# Mutations in a minibinder against gamma-glutamylcyclotransferase

The target was gamma-glutamylcyclotransferase from Alphaproteobacteria, possibly a single domain of the protein.

Target sequence: MKTYFAYGTLIGTEAMRELAPSAQPVGAMRLEGYELDFAATSREGTGGCWLRPAEGGEVWGMQYQMTDADRESMDAAAGIPERLWVNIPVTLTDLHGNRVETTTYTIPDNPPPHRPTPDYTDKIRNGLATAAGIPADYAASTNRRLDALHGKG

Starting binder: SSEEEEYEKLLERFKKRMEKLVKEAEEKLEEGKKSGTADKEEIKELEARYQSFYRIYILFEENGFEELQLF

Predicted complex (target, then binder):
């Protein structure tokens, strides 16, 4: 069994299980020292979520547990060998204040900005709306930022 | 342009790697079945691995390999 912290399009269990059917939610968790942001991978015009280092920042998401096979296929899909995304170790804080070691994906090498489509960010919104334990004000603040990205703010 | 050529090379490498992973998982499963040396639990693990890579490959094939927006 392997764990993965989902903070973007895969926060929602339905979305996560499309990629990793064995995935089970462990619980909502907080990652300190980062902000959710959007960047291009190694090529302009393609991109997605990344973790921008930010003093005092925080990112909420869902910790998942899954089989080794599902984790390996997910890593393949993330383009880890091509360095489209990379695995990084992170320390999370759970709802009881306990620290949890896991891994997640980010885009490496201080990537340039990328504006995601509304279809892409709808997955994030749906995940935030359905994931138990994500704070309501985090979801509201994130949705306001997504609105601004799409010119609705 | 050279940016479009580099992007196409990256996509081709990514697609070929995904195809290779599915093919290798399938071959290991079939070898385990044919050889008779793998027990029932090993066959279940090989099947699970094949299905994991196959599912991801089909997802990309149905939605287009040029979309690298899983995360």
């Amino acid at each position: 069994m392997k764990t993965y912290f989902a903070y973007g399009t895969l926060i929602g269990t339905e979305a996560m299980r499309e990629l990793a059917p064995s995935a089970q939610p462990v619980g909502a968790m907080r990652l300190e020292g980062y902000e959710l942001d959007f960047a291009a991978t190694s090529r302009e015009g393609t991109g997605g979520c990344w973790l921008r280092p930010a003093e005092g920042g925080e990112v909420w998401g869902m910790q998942y547990q899954m089989t080794d096979a599902d984790r390996e296929s997910m890593d393949a899909a993330a383009g880890i060998p091509e360095r489209l995304w990379v695995n990084i170790p992170v320390t999370l804080t759970d709802l009881h204040g306990n620290r949890v070691e896991t891994t997640t994906y980010t885009i490496p090498d201080n990537p340039p900005p990328h504006r995601p489509t509304p279809d892409y960010t709808d997955k994030i919104r749906n995940g935030l709306a359905t994931a138990a334990g994500i704070p309501a004000d985090y979801a509201a603040s994130t949705n306001r930022r997504l609105d601004a990205l799409h010119g609705k703010g | 342009s050279s940016e479009e050529e580099e992007y196409e090379k990256l996509l081709e490498r990514f697609k070929k790697r995904m195809e290779k992973l599915v093919k290798e998982a399938e071959e290991k499963l079939e070898e385990g079945k044919k050889s008779g040396t793998a027990d029932k639990e090993e066959i279940k693990e090989l099947e699970a691995r094949y299905q994991s890579f196959y599912r991801i490959y089909i997802l990309f094939e149905e939605n287009g390999f040029e979309e690298l927006q899983l995360f």

All structures and changes in binding described here were predicted by computation, and none was measured.

Mutant 1. R17->K with F71->I was predicted to bind far worse than the starting binder, which remained the template. In the template, R17 of the binder's first helix formed a salt bridge with target E82, hydrogen-bonded to the backbone of A76 and lay against P81. The binder's terminal F71 sat among target L10, L19, M74, A77, A78, W85 and Y105, a largely hydrophobic pocket well suited to an aromatic ring. The mutant could not be placed reliably on the target, so neither its contacts nor each mutation's share of the loss could be established.

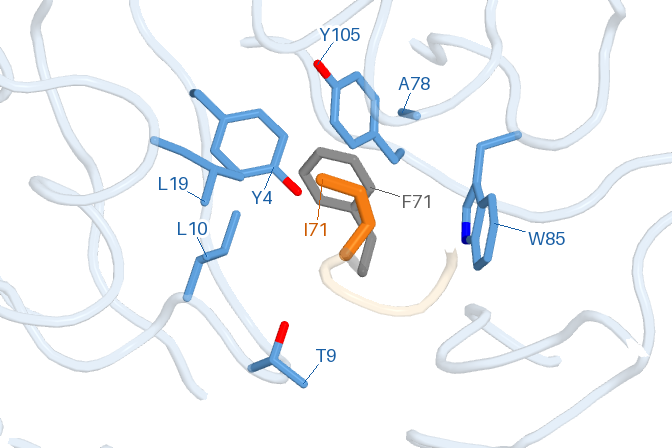
F71->I near target L10, L19, A78, W85 and Y105, with the old side chain in gray, the new one in orange and target residues in blue. Here and below, any dashes link polar atoms that lie close in one sampled model; only those that persist from model to model count as bonds in the text.

Mutant 2. Predicted affinity fell sharply with E3->Y and F71->I. Replacing E3, near the start of the first helix, removed a negative charge close to target E44, but the tyrosine only grazed R43. I71 still reached target A78 and Y105 and kept a backbone hydrogen bond to Y120, while losing the rest of the pocket and the backbone pairing with C49. A short, branched side chain probably could not fill the space occupied by the ring.

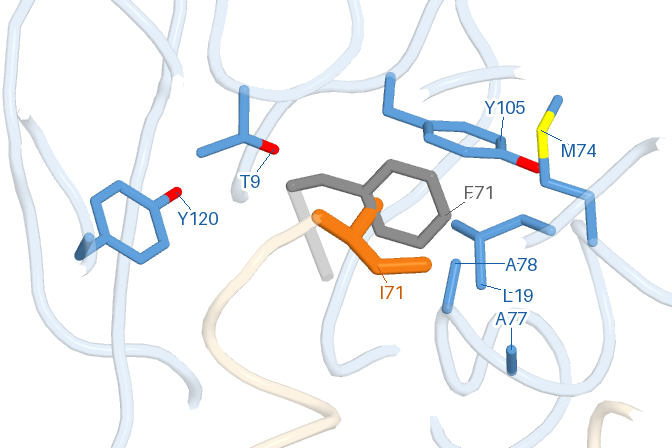
F71->I with target L19, M74, A77, A78, Y105 and Y120.

Mutant 3. E66->H and L70->I, both in the binder's C-terminal loop, ranked lower than the template. E66 had only brushed target T46, and histidine found no lasting partner. Like the leucine, I70 touched target L19 and hydrogen-bonded through its backbone to T9, and binder R17 gained some packing against E82. These small differences did not explain the decline.

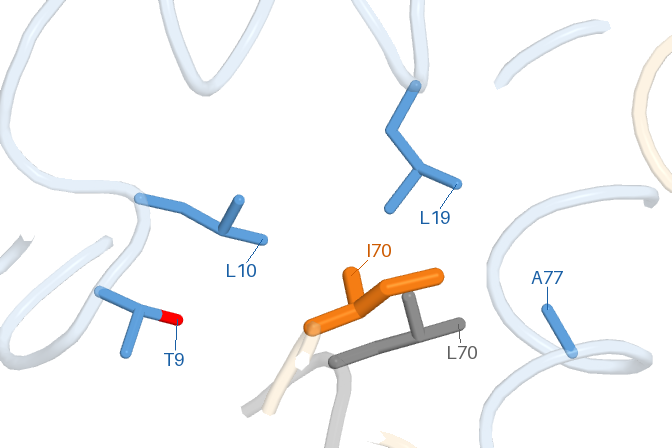
L70->I beside target T9, L10, L19 and A77.

Mutant 4. The combination of R17->F and S52->K was computed to be strongly unfavorable, and it yielded no dependable model of the complex. Phenylalanine could offer neither the charge nor the side-chain hydrogen bond that R17 had presented to target E82 and A76. In the second helix, S52 had rested against target A69 and hydrogen-bonded to D70. Lysine might have complemented that acid, but it may have been too long for so close an approach.

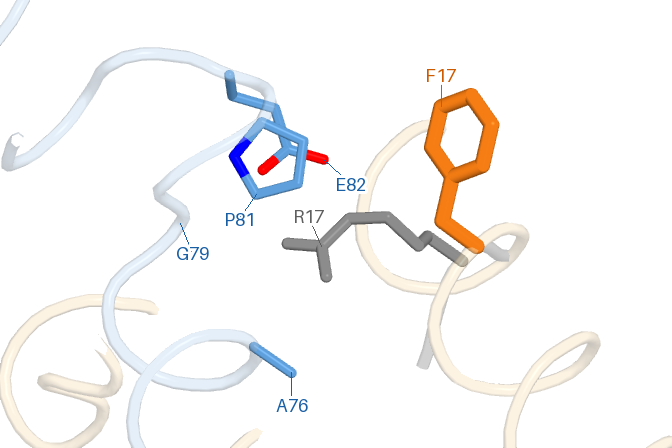
R17->F near target A76, G79, P81 and E82, with the mutant superimposed on the template's pose.

Mutant 5. I56->V together with E66->D was predicted to bind better, and this mutant became the template. I56, in the second helix, had contacted target L19, S73 and A77; the smaller valine kept S73 and A77 but no longer reached L19. In the loop, aspartate skimmed target T46 much as glutamate had. Both mutations preserved the chemistry of a side chain while trimming one carbon. A slightly easier fit was possible, although the contacts showed no clear source for the gain.

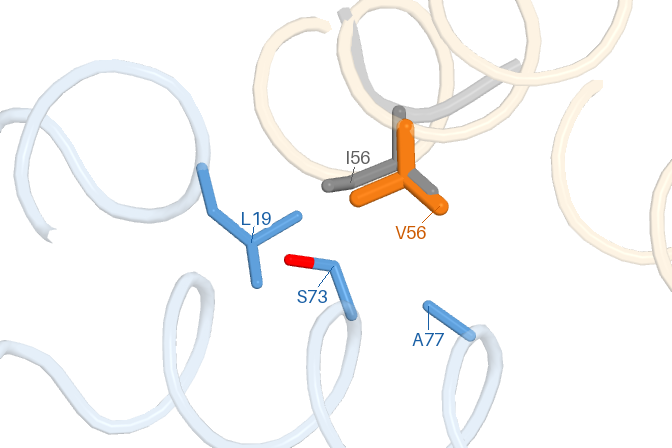
I56->V facing target L19, S73 and A77.

Mutant 6. R55->I with L70->F was expected to reduce affinity greatly. From the second helix, R55 had lain against target P21 and formed a salt bridge with D70, whereas isoleucine made only marginal contact with E18 and P21. F70 kept the backbone bond to target T9 and reached L19, and binder L68 gained contact with T46 and W85. However, F71 lost its backbone pairing with target C49, and binder L10 and F14 lost contact with E82 and G79, respectively. The added hydrophobic contacts apparently did not make up for these losses.

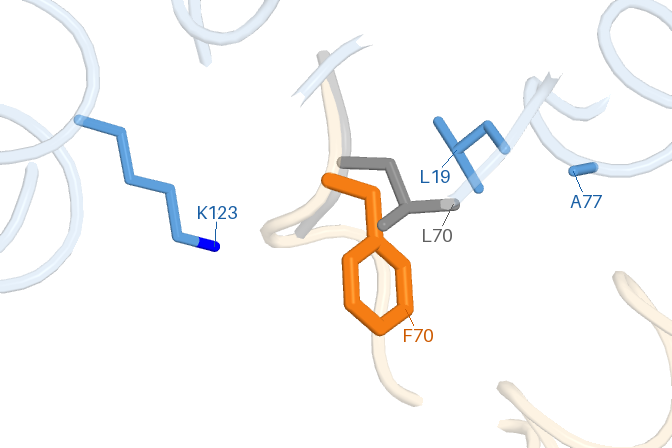
L70->F near target L19, A77 and K123.

Mutant 7. The pair E3->H and F65->Q ranked much lower. Both positions were peripheral: E3 had just reached target E44, and histidine made no persistent contact, while loop residue 65 grazed target R43 as either phenylalanine or glutamine. The clearer changes lay elsewhere, as binder F14 lost target G79 and F71 lost its backbone pairing with C49. One possible reading was that F65 helped position the loop, though its effect was not separated from that of E3->H.

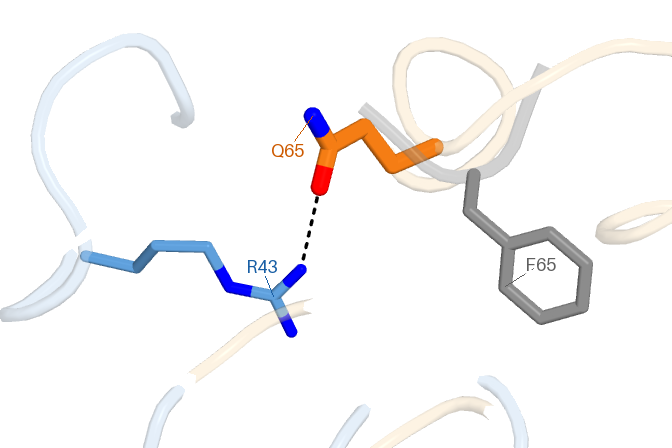
F65->Q next to target R43.

Mutant 8. With L68->F and L70->P, predicted affinity was essentially unchanged, and the template was retained. L68 had no stable partner on the target, and phenylalanine merely brushed R43. P70 preserved the backbone hydrogen bond to target T9 and touched L19, while binder Q69 gained contact with T46. Proline has no amide hydrogen to donate, so the bond to T9 presumably used its carbonyl. The loop could evidently accommodate a rigid residue here, at least alongside F68.

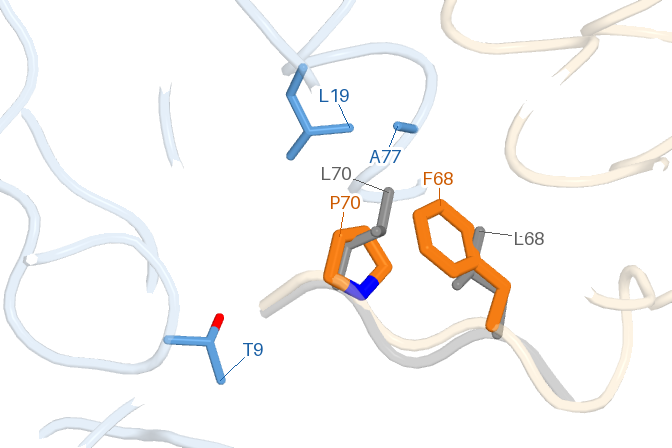
L70->P and L68->F, with target T9, L19 and A77.

Mutant 9. Q69->S and F71->R were together computed to be highly unfavorable. Q69 had leaned against target Y120, and the shorter serine scarcely reached Y120 or K123. R71 retained target A78, W85 and the backbone bond to Y120, but lost L10, L19, A77, Y105 and the pairing with C49. Binder L70 also lost its bond to target T9, Y7 lost E44 and F60 lost A77, despite new contacts from E3 to R43 and from F14 to A76. A charged group was probably a poor match for the nonpolar pocket.

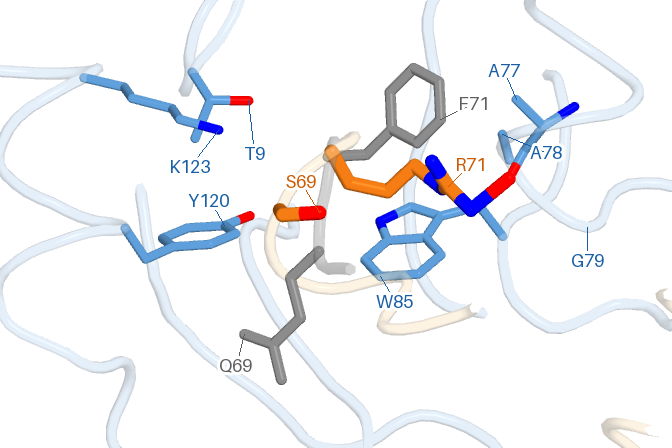
F71->R and Q69->S, with target T9, A77, A78, W85, Y120 and K123.

Mutant 10. L21->A combined with F71->K was predicted to bind worse. L21, in the first helix, had made glancing contact with target A76, which alanine did not maintain. K71 lay against target A78 and W85 and formed backbone hydrogen bonds with T9 and Y120, but gave up C49 and the other pocket residues. Binder F65 and L70 picked up target T46 and K123, respectively. Lysine's aliphatic stem seemed to replace only part of the ring's packing.

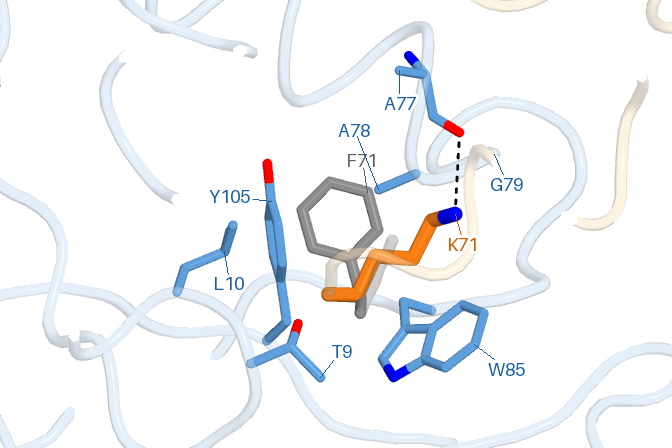
F71->K among target T9, L10, A77, A78, W85 and Y105.

Mutant 11. Predicted affinity dropped steeply for R55->M with F65->R, and no credible binding arrangement emerged. Methionine was long and flexible enough that it might have reached target P21, but it could not reproduce the salt bridge of R55 with D70. Arginine at position 65 put a positive charge where phenylalanine had grazed target R43. Lost attraction and new repulsion were both plausible causes.

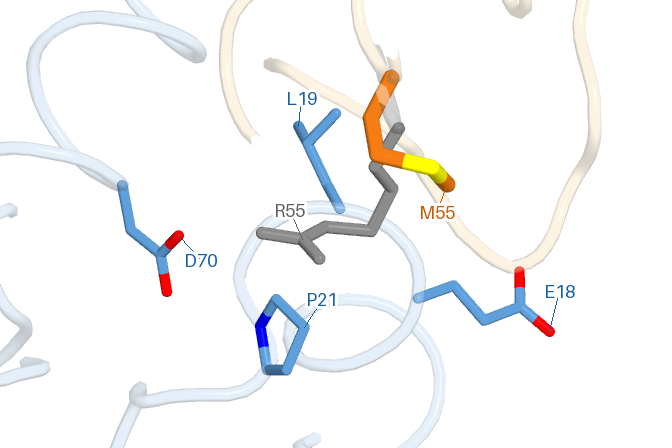
R55->M near target E18, L19, P21 and D70, with the mutant overlaid on the template's pose.

Mutant 12. The mutant carrying A48->G and F71->M ranked lower. Position 48, in the second helix, remained at the fringe of target A69, although glycine generally makes a helix less stable; neighboring R49 gained contact with A69. M71 touched target L10, A78, W85 and Y105 and made backbone bonds to T9 and Y120, but missed L19, A77 and C49. Even a flexible hydrophobic chain appeared to fill the pocket less completely than phenylalanine.

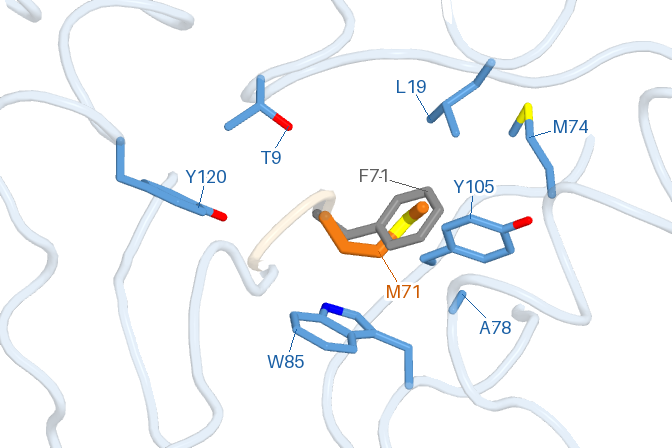
F71->M with target T9, L19, A78, W85, Y105 and Y120.

Mutant 13. R17->Y with F71->Y was expected to reduce affinity by a wide margin. Y71 kept the contacts of phenylalanine and added a hydrogen bond to the backbone of target M74. Y17 lay against target A76 and P81 but lost the arginine's polar bonds to A76 and E82. Binder F14 also lost E82, although R13 formed a salt bridge to it and S52 gained hydrogen bonds to target A69 and S73. The cost could have come from the bulky ring at position 17 or from burying a hydroxyl at position 71; the contacts did not decide between them.

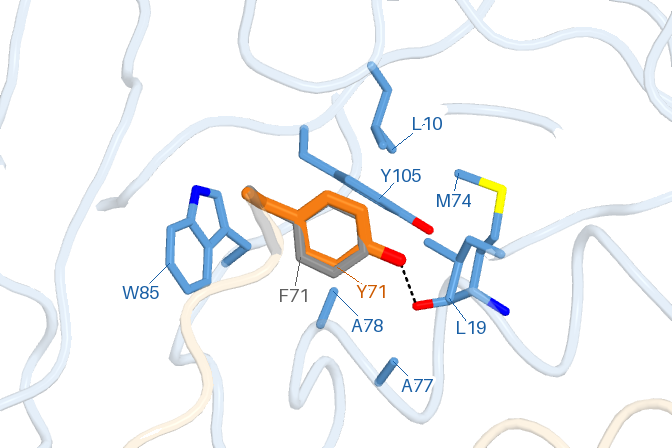
F71->Y surrounded by target L10, L19, M74, A77, A78, W85 and Y105.

Mutant 14. Predicted affinity rose with Y7->S and F60->Y, and both were carried into a new template. Y7, in the first helix, had rested on target R43 and E44. Serine gave up R43 but stayed against E44 and hydrogen-bonded to its backbone. In the second helix, Y60 preserved the ring's contact with target A77 and added a hydrogen bond to that residue's backbone, while binder R55 gained contact with L19. Each new hydroxyl thus found a main-chain partner, a likely source of the gain, though neither was tested alone.

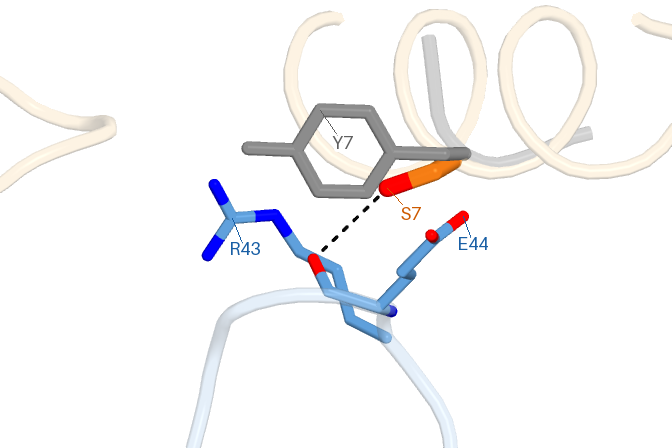
Y7->S beside target R43 and E44.

Mutant 15. M18->K and R55->W were predicted to bind much worse, and the mutant's position on the target was uncertain. M18, in the first helix, had covered target A76 and A77, small nonpolar residues that offered little to a lysine charge. R55 had run along target L19 and P21. Tryptophan may have been too broad for that site, and it could not pair electrostatically with nearby target D70.

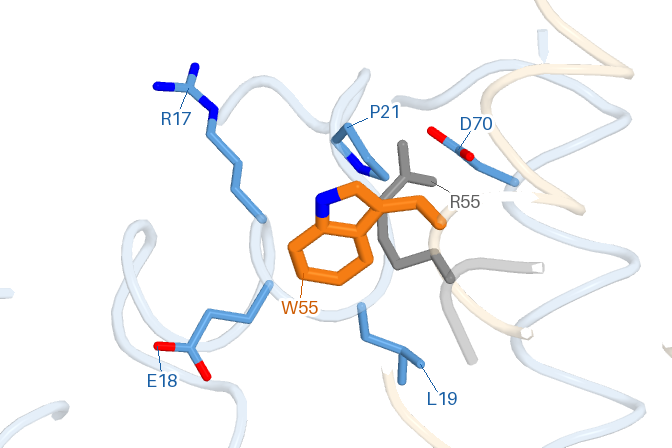
R55->W near target E18, L19, P21 and D70, with the target's own R17 also drawn.

Mutant 16. V56->A with F65->E was computed to be unfavorable. Alanine kept target S73 but lost the valine's contact with A77. Nearby, binder F53 lost target A76, R55 lost L19 and Y60 lost its hydrogen bond to A77, suggesting that the second helix was less well seated. E65 only skimmed target R43, forming no salt bridge despite the opposite charge, while binder L68 gained contact with T46. Alanine may have been too small, although the loop mutation could also have contributed.

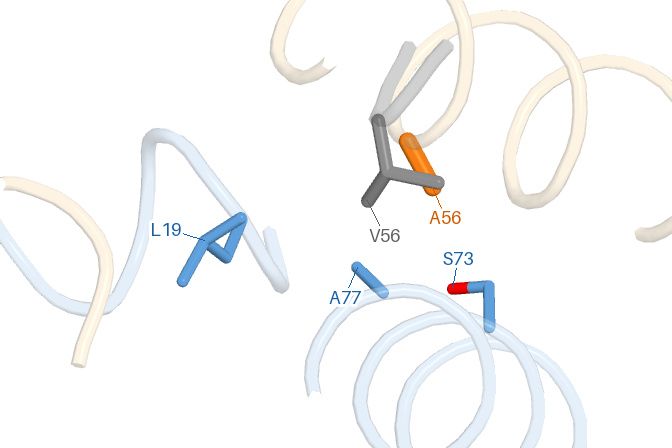
V56->A opposite target L19, S73 and A77.

Mutant 17. R17->T with S52->G was expected to enhance affinity, and it replaced the template. Threonine gave up the arginine's contacts with target A76, but stayed against P81 and exchanged the salt bridge to E82 for a hydrogen bond. Glycine lost the serine's contacts with target A69 and D70 and only brushed S73. Meanwhile binder F14 gained target L84 and R49 settled against A69 and E72, although R55 and L59 lost packing against L19. The smaller side chains may have let their neighbors fit more closely, and the salt bridge at position 17 was evidently dispensable in this combination.

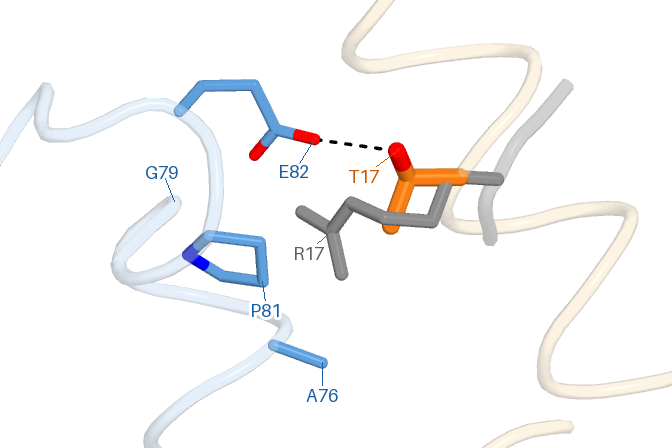
R17->T with target A76, G79, P81 and E82.

Mutant 17 was the best design overall and was predicted to bind far better than the starting binder, with a confidently modelled interface. It carried Y7->S, R17->T, S52->G, I56->V, F60->Y and E66->D.

Final binder: SSEEEESEKLLERFKKTMEKLVKEAEEKLEEGKKSGTADKEEIKELEARYQGFYRVYILYEENGFDELQLF

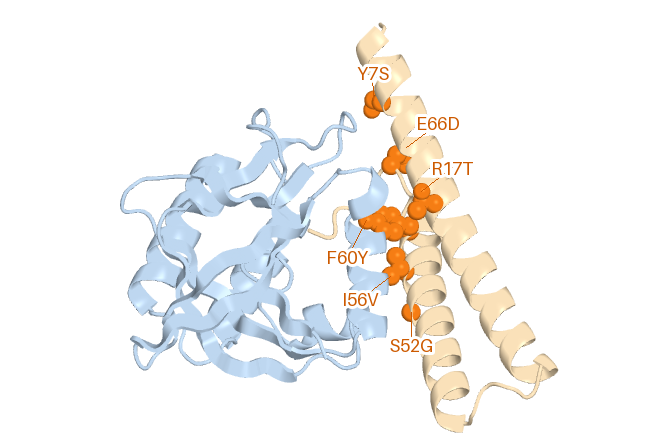
The final complex, with the target in pale blue, the binder in pale orange and the side chains that differ from the start as orange spheres.

The predictions favored a binder that placed F71 in the pocket formed by target L10, L19, A77, A78, W85 and Y105, with its loop backbone bonded to T9, C49 and Y120. Along the first helix, nonpolar L10, F14 and M18 covered the target around L84, G79 and A76, while the small hydroxyl-bearing S7 and T17 bonded to E44 and E82. The second helix was best served by R49 and R55 opposite target E72 and D70, F53 and a medium-sized V56 over S73, glycine at position 52, and Y60 bonded to the backbone of A77.

The predictions argued against replacing F71, whether with an aliphatic, a basic or a tyrosine side chain, and against uncharged residues at position 55. Aromatic rings at position 17, lysine at 18 or 52, alanine at 56 and polar replacements for F65 also appeared only in lower-ranking mutants. Because every mutation was made with a partner, these preferences were inferences, best supported where several different pairs agreed, as at positions 55, 65 and 71.